# Reshaping a minibinder for an archaeal cysteine-rich protein

The target is a cysteine-rich domain-containing protein from a Candidatus Bathyarchaeota archaeon, and the chain used here may be just one domain of it.

Target sequence: MDYDFEIIHFPVFLLDLLNKGELKLEKIIKQIVTYHDPCHIGRHMGIYDPPRELLEKLPGIKLVEMDRIRENAWCCGSGGGVKSSFSDLAMFAAKERCDEAMKTGAQALVSTCPFCWRNLNDAIEENNLNLKMYDLVELVWESIK

The site combines a strand near the target's N terminus with neighboring helices and loops. The binder is an 80-residue miniprotein.

Starting binder: SLLRRYRLMVQLSKEAGFDAVIAIDGGGSITEEEADEILDFYQEEFPDMRREDLERYFRRENPDDPDGPPPDTVVVRRRQ

The predicted pose of the binder on its target:
Amino acid sequence: MDYDFEIIHFPVFLLDLLNKGELKLEKIIKQIVTYHDPCHIGRHMGIYDPPRELLEKLPGIKLVEMDRIRENAWCCGSGGGVKSSFSDLAMFAAKERCDEAMKTGAQALVSTCPFCWRNLNDAIEENNLNLKMYDLVELVWESIK
Amino acid sequence: SLLRRYRLMVQLSKEAGFDAVIAIDGGGSITEEEADEILDFYQEEFPDMRREDLERYFRRENPDDPDGPPPDTVVVRRRQ
């Protein structure tokens, strides 16, 4: 390999940068959020805490948890071609997850998987839900400066 | 868009003094067009890297693990 690289999971990388003071979150975003555990990152990789730690470092963010989290989280319905082949099932699963998020009183649903983001956001828009959908990276970016 | 997300991840890394190439989950959810947009962006951001190397990092696969590497696995280097 011609380049001086190391391999790390992006939320873990961001958390490390924040802990070392190499990235600073200065803008306050006052919002109540809840987090969706993507099945590939969570159940398959066991990565549950770093995204939550990162959310808790965002100034003004309050994290509230859904009933089914970590190992018990529902699939968002986006994986394995389900959305393209079984669109009604994907929408049903995404809608059920959004309803679960709204029960927490959260104003926004956050996840770290772009495919979960897409499916959940589609459900929010198609059903006119009063819920904002964020990728965790978007919130981190908004907190800088 | 998917490209917007990868732009933000690269920009966040730059704020901390790092160059970053972020891998995508190897599922069938990304279109060829979306992948090409992101690889074109990486090529512009990292002109010292060959496109085949960027593609290998972006579509990083582990043939011994049917679930593959975790999504958003990042190949990073400290900027000079």
């Amino acid at each position: 390999m011609d380049y001086d690289f190391e391999i790390i999971h992006f939320p873990v990388f961001l958390l490390d940068l924040l802990n070392k003071g190499e990235l600073k979150l200065e803008k306050i975003i006052k919002q109540i959020v809840t987090y969706h555990d993507p099945c590939h990152i969570g159940r398959h990789m066991g990565i549950y805490d770093p995204p939550r730690e990162l959310l808790e470092k965002l100034p003004g963010i309050k994290l509230v948890e859904m009933d089914r989290i970590r190992e018990n989280a529902w699939c968002c319905g986006s994986g394995g071609g389900v959305k393209s082949s079984f669109s009604d099932l994907a929408m049903f699963a995404a809608k059920e997850r959004c309803d679960e998020a709204m029960k927490t009183g959260a104003q926004a649903l956050v996840s770290t998987c772009p495919f979960c983001w897409r499916n959940l956001n589609d459900a929010i828009e198609e059903n006119n839900l009063n819920l904002k959908m964020y990728d965790l990276v978007e919130l981190v970016w908004e907190s800088i400066k | 868009s998917l490209l917007r997300r990868y732009r933000l991840m690269v920009q966040l890394s730059k704020e901390a003094g790092f160059d970053a190439v972020i891998a995508i989950d190897g599922g069938g959810s990304i279109t060829e067009e979306e992948a090409d947009e992101i690889l074109d962006f990486y090529q512009e951001e990292f002109p010292d890297m060959r496109r085949e190397d960027l593609e290998r990092y972006f579509r990083r696969e582990n043939p011994d693990d049917p679930d593959g590497p975790p999504p958003d696995t990042v190949v990073v280097r400290r900027r000079q």

All structures and outcomes here are computed, with each effect on binding inferred from a predicted complex rather than measured. Each variant is built on, and compared with, the best design so far, called the baseline.

## 1. L12W, M49V and T73L

Problem: What happens when the binder takes L12W in its first helix, M49V in a loop and T73L in its second strand?

Solution: The variant is less likely to bind, by the model. W12 keeps leucine's contacts and adds target L23 and V137, but nearby binder A16 and F18 lose target E22 and L17, suggesting that the large ring crowds its neighbors. V49 also loses target F5, while L73 gains target H9. The starting design remains the baseline.

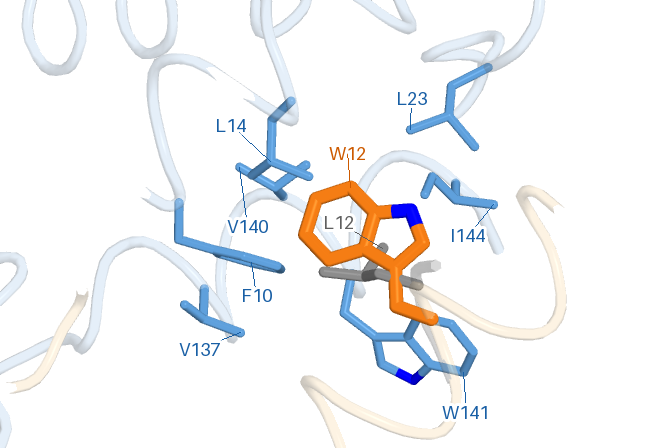
L12W near target F10, L23 and W141, with the old side chain gray, the new one orange and target residues blue. These views use one predicted model apiece and draw its polar contacts as dashes; the text follows the consensus of the predictions, so the two can differ.

## 2. R5H, I22V and R60A

Problem: How do R5H, I22V and R60A affect the binder?

Solution: The model finds it about as likely to bind, so the baseline stays. In the first helix, H5 replaces arginine's salt bridge to target D135 with a hydrogen bond and loses the bond to target T112's backbone. It still rests against target P114, which may be enough. Neither V22 nor A60 makes lasting contact.

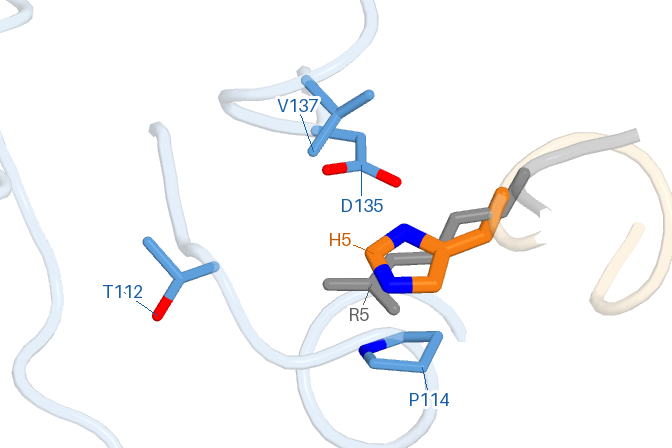
R5H beside target T112, P114 and D135.

## 3. E15Q and D72N

Problem: What follows when E15Q and D72N turn two acids into amides?

Solution: Predicted binding is essentially unchanged, and neither change is kept. Q15 settles against target W141 and I144. Loop residue N72 retains its backbone bond to target F10 and adds contacts with I41 and T112, without evident benefit.

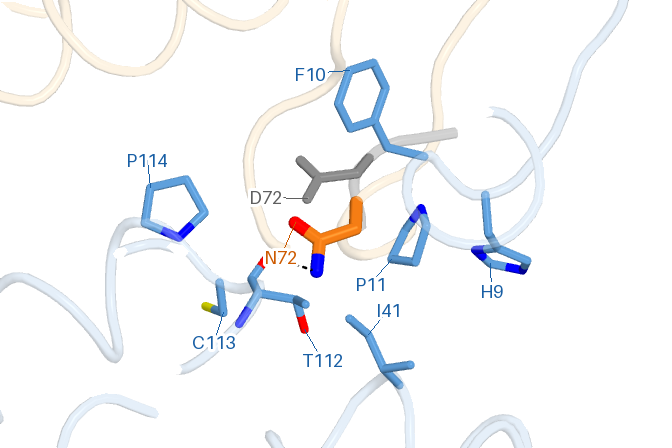
D72N near target F10, I41 and T112.

## 4. Q11E and D72H

Problem: And if D72H accompanies Q11E?

Solution: Binding is about equally likely in the model, and the baseline stands. E11 lies against target W141, as glutamine does. H72 reaches target I41 and T112 but gives up the backbone bond to F10, which appears replaceable.

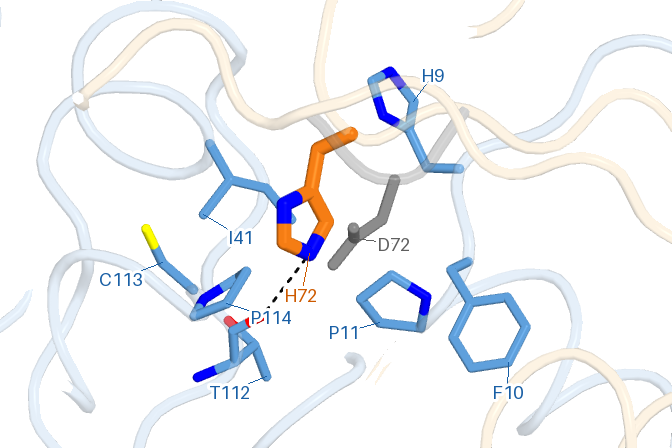
D72H alongside target F10, I41 and T112.

## 5. M9L, L12D and R60E

Problem: How does the binder fare with M9L and L12D in the first helix, plus R60E in a loop?

Solution: By the model, it is far less likely to bind, and it is discarded. No reliable bound arrangement emerges, so new contacts cannot be read. A plausible cause is aspartate's charge, costly to bury among target F10, L14, V140, W141 and I144, the nonpolar partners of binder L12.

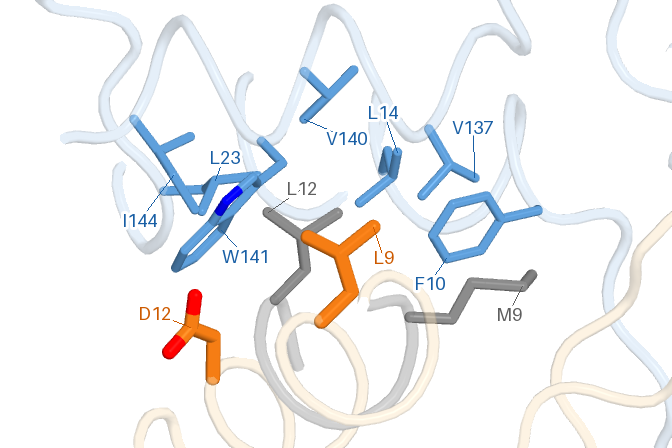
L12D and M9L with target F10, V137 and W141.

## 6. L12F, R50H and V75H

Problem: What comes of introducing three rings through L12F, R50H and V75H?

Solution: The modelled likelihood of binding falls, so the baseline stays. F12 trades target F10 for L23 and V137. H50 keeps its backbone bond to target Y3, and H75 adds target I7, while binder P70 loses target H9 and M45. As with tryptophan, an aromatic ring at 12 may be too bulky.

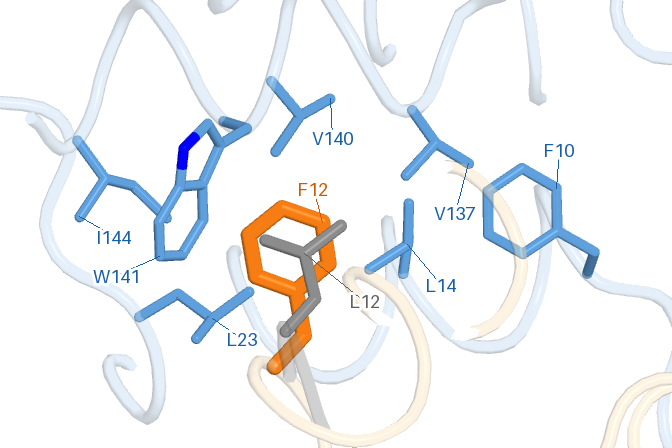
L12F among target L14, L23, V137 and W141.

## 7. L12I and F18V

Problem: What do two beta-branched side chains, from L12I and F18V, do?

Solution: They make the design more likely to bind, by the model, and both enter the baseline. I12 keeps target V140, W141 and I144, exchanging F10 and L14 for L23. Loop residue V18 holds target F13 but releases L17, and binder V74 now reaches F13 too. Compact side chains may let these surfaces fit more closely, though neither change is tested alone.

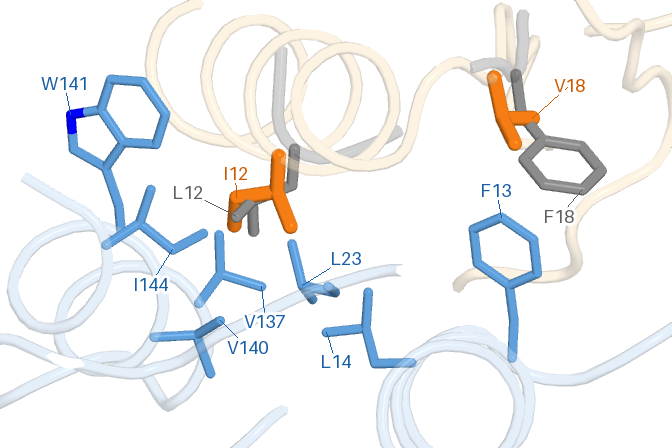
L12I and F18V with target F13, L23, V140 and W141.

## 8. I12N and E15Q

Problem: How does the first helix respond to I12N and E15Q?

Solution: Binding becomes far less likely in the prediction, and the pair is dropped. N12 hydrogen-bonds to target V137's backbone but loses L23, V140 and I144. Q15 adds target W141. Since E15Q is tolerated in variant 3, the likelier cause is a polar amide in the hydrophobic pocket around position 12.

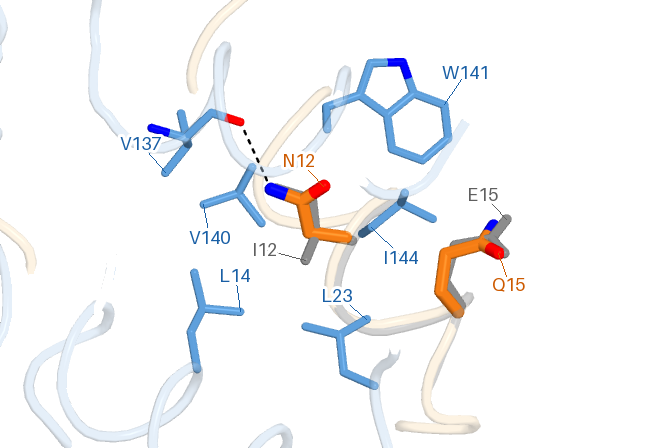
I12N and E15Q near target V137, W141 and I144.

## 9. M9L and I12L

Problem: What if M9L and I12L put leucine at both positions?

Solution: The model sees little difference, so M9 and I12 stay. L9 keeps target F10 and V137 and adds F13, while L12 swaps target I144 for L14. Either leucine or isoleucine seems to suit this pocket, and the tolerance of M9L points further toward L12D in variant 5.

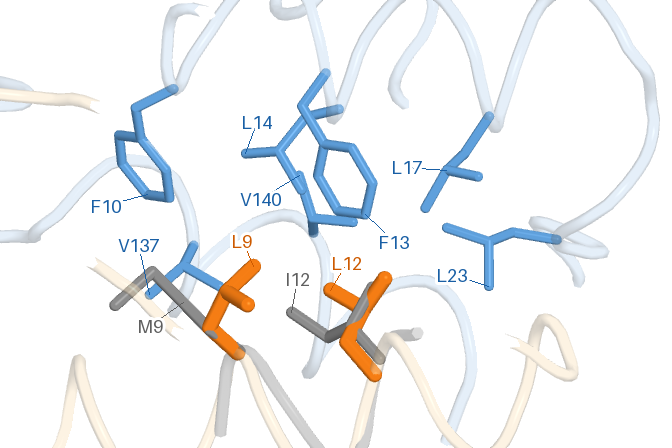
I12L and M9L among target F10, F13, L14 and V140.

## 10. E15I, A16N and V74N

Problem: Where do E15I, A16N and V74N take the design?

Solution: It is less likely to bind, by the model, and the baseline holds. I15 only grazes target I144, and N16 loses target E22 and L23. N74 keeps its strand pairing with target I8 and bonds to H9, but leaves F13. The new hydrogen bond may not repay the lost nonpolar packing.

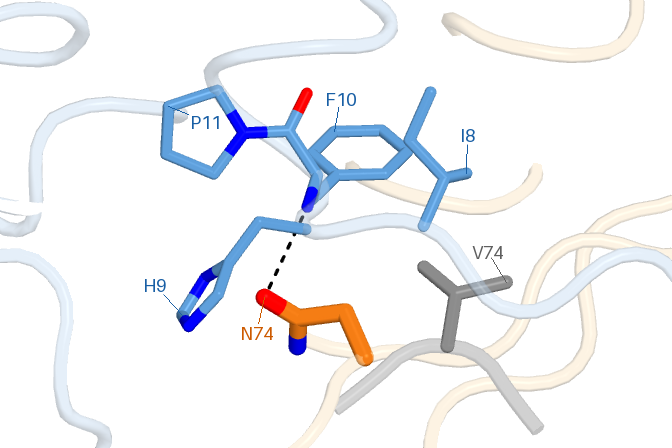
V74N near target I8, H9 and F10, with the old binder overlaid on the new pose.

## 11. R4M, D25N and D48H

Problem: What is the effect of replacing three charged residues through R4M, D25N and D48H?

Solution: The model rates binding as less likely, so none is kept. M4 loses arginine's salt bridge to target E138 and finds no steady partner. In the loops, N25 leans on target F115, while H48 retains target Y3 but loses M1. The missing charge pair is a reasonable suspect, though not an isolated one.

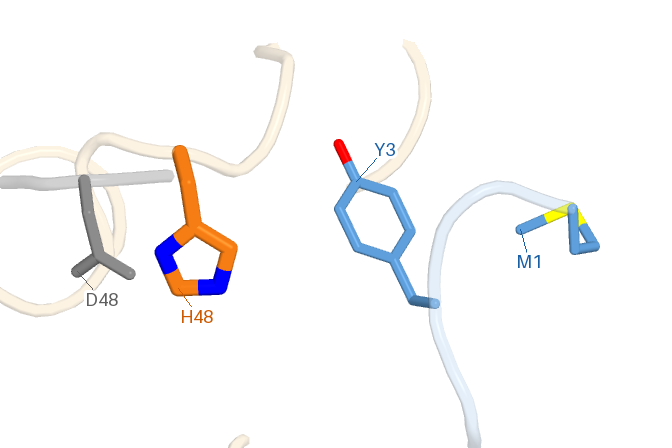
D48H beside target M1 and Y3.

## 12. R5N and R77K

Problem: What happens when two arginines give way to R5N and R77K?

Solution: The predicted chance of binding holds level, leaving the baseline in place. Like histidine earlier, N5 touches target P114 and hydrogen-bonds to D135, suggesting that a salt bridge is optional here. K77 pairs its backbone with target D4, which the arginine only brushes.

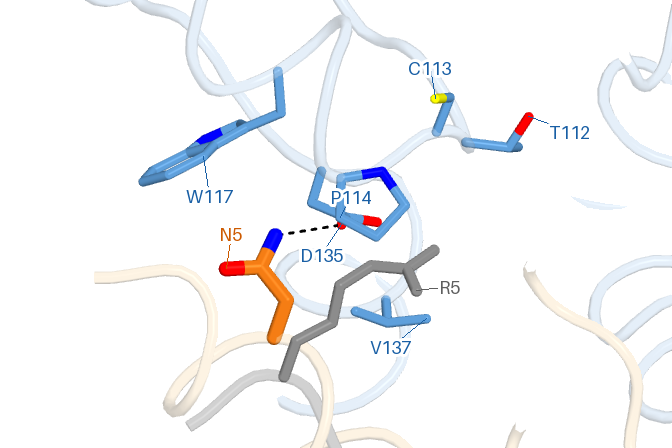
R5N near target T112, P114 and D135.

## 13. M9I and R77I

Problem: How do two isoleucines, from M9I and R77I, fare?

Solution: By the model, the variant is about as likely to bind, and it is not adopted. I9 keeps target F10 and V137 and adds L14, while I77 meets target F5. Position 9 seems to accept several aliphatic shapes.

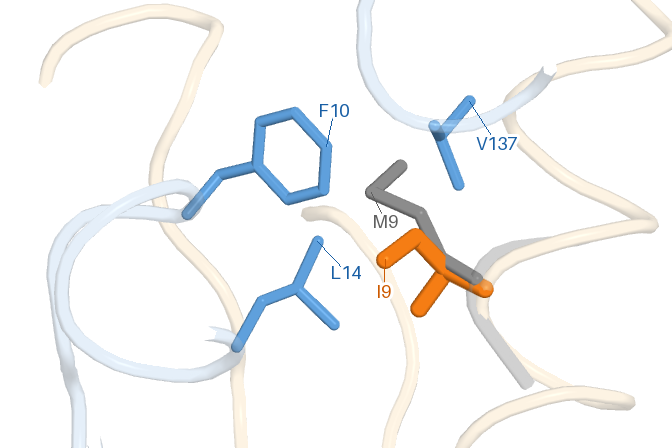
M9I with target F10, L14 and V137.

## 14. G28S, T73D and R78K

Problem: What about G28S in a loop, with T73D and R78K in the second strand?

Solution: Modelled binding is much the same, and the baseline stays. Position 28 still makes no lasting contact, and D73 touches target I7 as threonine does. K78 gains a backbone bond to target D4 and contact with E6, yet these additions bring no clear gain.

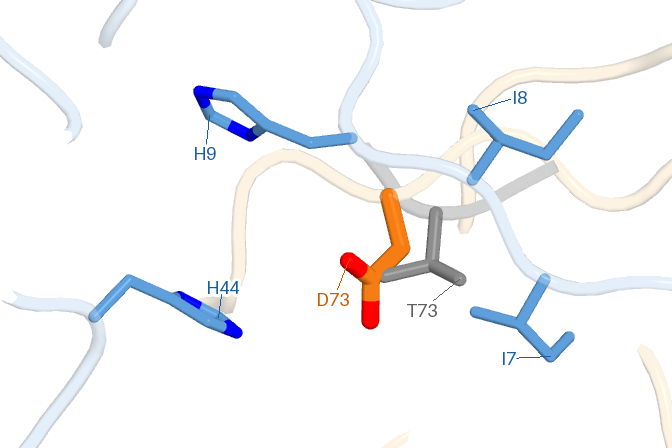
T73D beside target I7, I8 and H9.

## 15. A16L, V18A and D48E

Problem: What results from resizing three side chains with A16L, V18A and D48E?

Solution: Binding is less likely, according to the model, and the changes are dropped. L16 loses target E22, A18 scarcely reaches target F13, and E48 loses target M1. Binder I12 also shifts from target L23 and I144 toward F10 and V137. Extra bulk at 16 with too little at 18 may unsettle the helix.

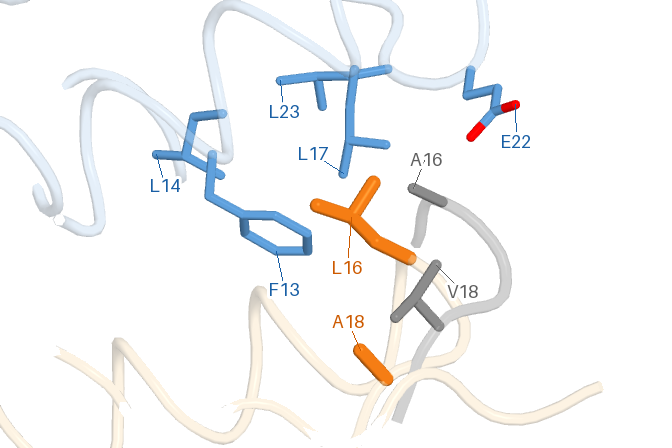
A16L and V18A near target F13, L17, E22 and L23.

## 16. R5H, S29E and E61P

Problem: How does R5H behave alongside the loop changes S29E and E61P?

Solution: This variant is more likely to bind, by the model, and becomes the baseline. H5 again trades the salt bridge to target D135 for a hydrogen bond, and now touches F10 as well as P114. E29 lies against target F115, which serine only skims, and makes a backbone hydrogen bond with R118.

P61 has no steady target contact but might stiffen its loop. Since variant 2 carries R5H without benefit, the loop changes may matter, but credit cannot be assigned.

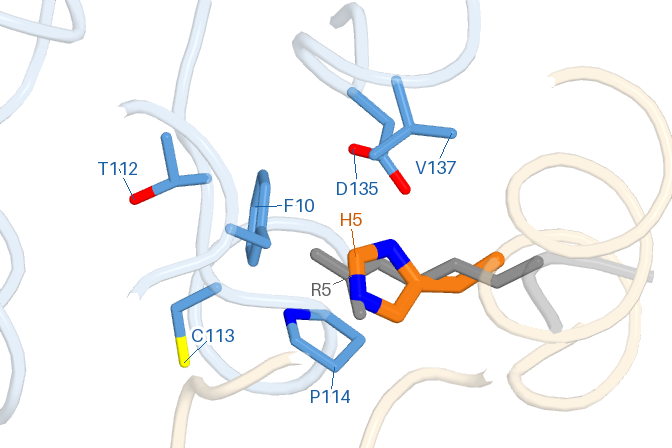
R5H among target F10, P114 and D135.

## 17. I12V and E29Y

Problem: What do I12V and E29Y do together?

Solution: They lower the predicted likelihood of binding, so I12 and E29 remain. V12 touches the same four target residues as isoleucine, though perhaps less snugly. Y29 loses the backbone bond with target R118 and most of its contact with F115, the more visible explanation.

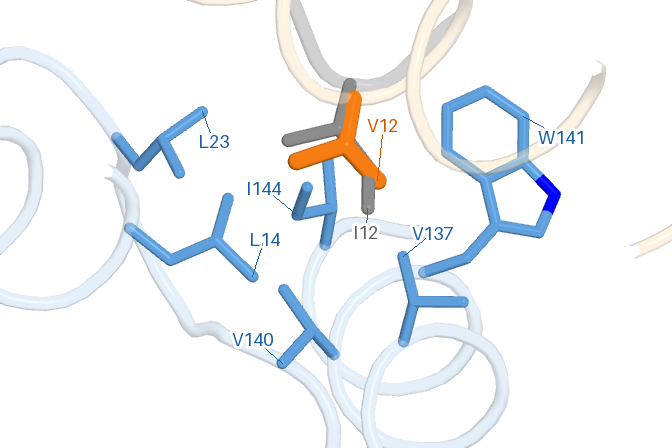
I12V among target L23, V140, W141 and I144.

## 18. E15R, I30V and Y57L

Problem: How does the binder respond to E15R, I30V and Y57L?

Solution: The model judges it less likely to bind, and the baseline stands. R15 keeps target W141 and I144, adding L23 and a bond to I144's backbone. V30 still meets target F115, and L57, in the third helix, still meets target M1 and F5. The contacts do not explain the decline.

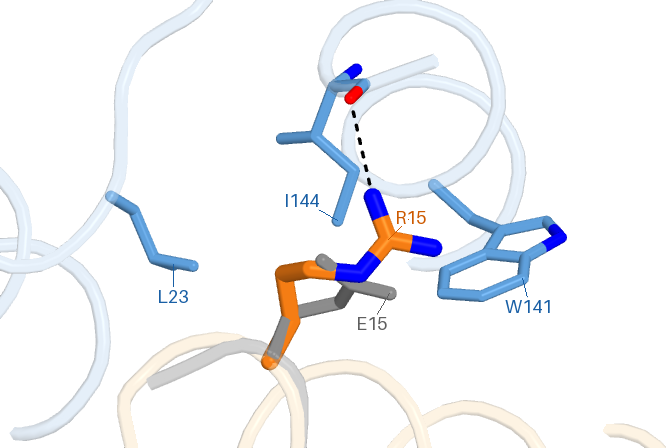
E15R beside target L23, W141 and I144.

## What this target wants

The best design overall is variant 16, which carries R5H, L12I, F18V, S29E and E61P relative to the start.

Final binder: SLLRHYRLMVQISKEAGVDAVIAIDGGGEITEEEADEILDFYQEEFPDMRREDLERYFRRPNPDDPDGPPPDTVVVRRRQ

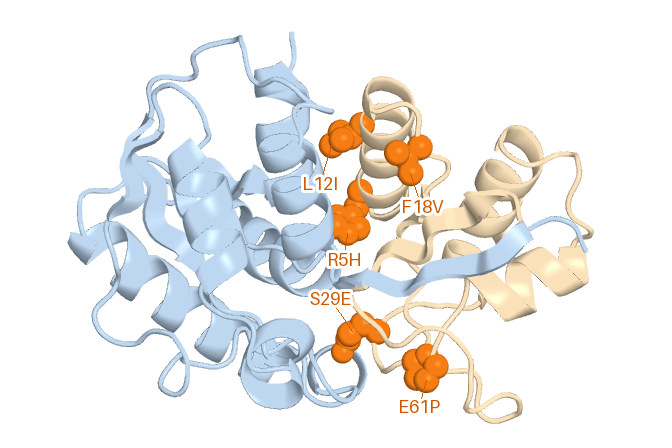
The final complex, with the target pale blue, the binder pale orange and side chains that differ from the start as orange spheres.

The predictions favor a first helix with isoleucine or leucine at position 12, facing target L23, V140 and W141. Position 9 accepts methionine, leucine or isoleucine, while alanine at 16 and valine at 18 suit the surface around target L17 and F13. At the helix's polar end, the favored design keeps R4 paired with target E138 and offers target D135 a hydrogen-bonding partner at position 5.

The binder's second strand pairs with the target's strand through its backbone, with nonpolar V74 and V76 covering target F13. Positions 72, 73, 77 and 78 appear more forgiving. Binder E29 and I30 rest on target F115, and binder E34 forms a salt bridge with target R118.

Because every variant combines changes, single-position lessons remain inferences. The predictions argue most strongly against a charged or polar residue at 12, and more tentatively against aromatics there, larger residues at 16, a polar residue at 74, and losing the contacts made by R4 or E29.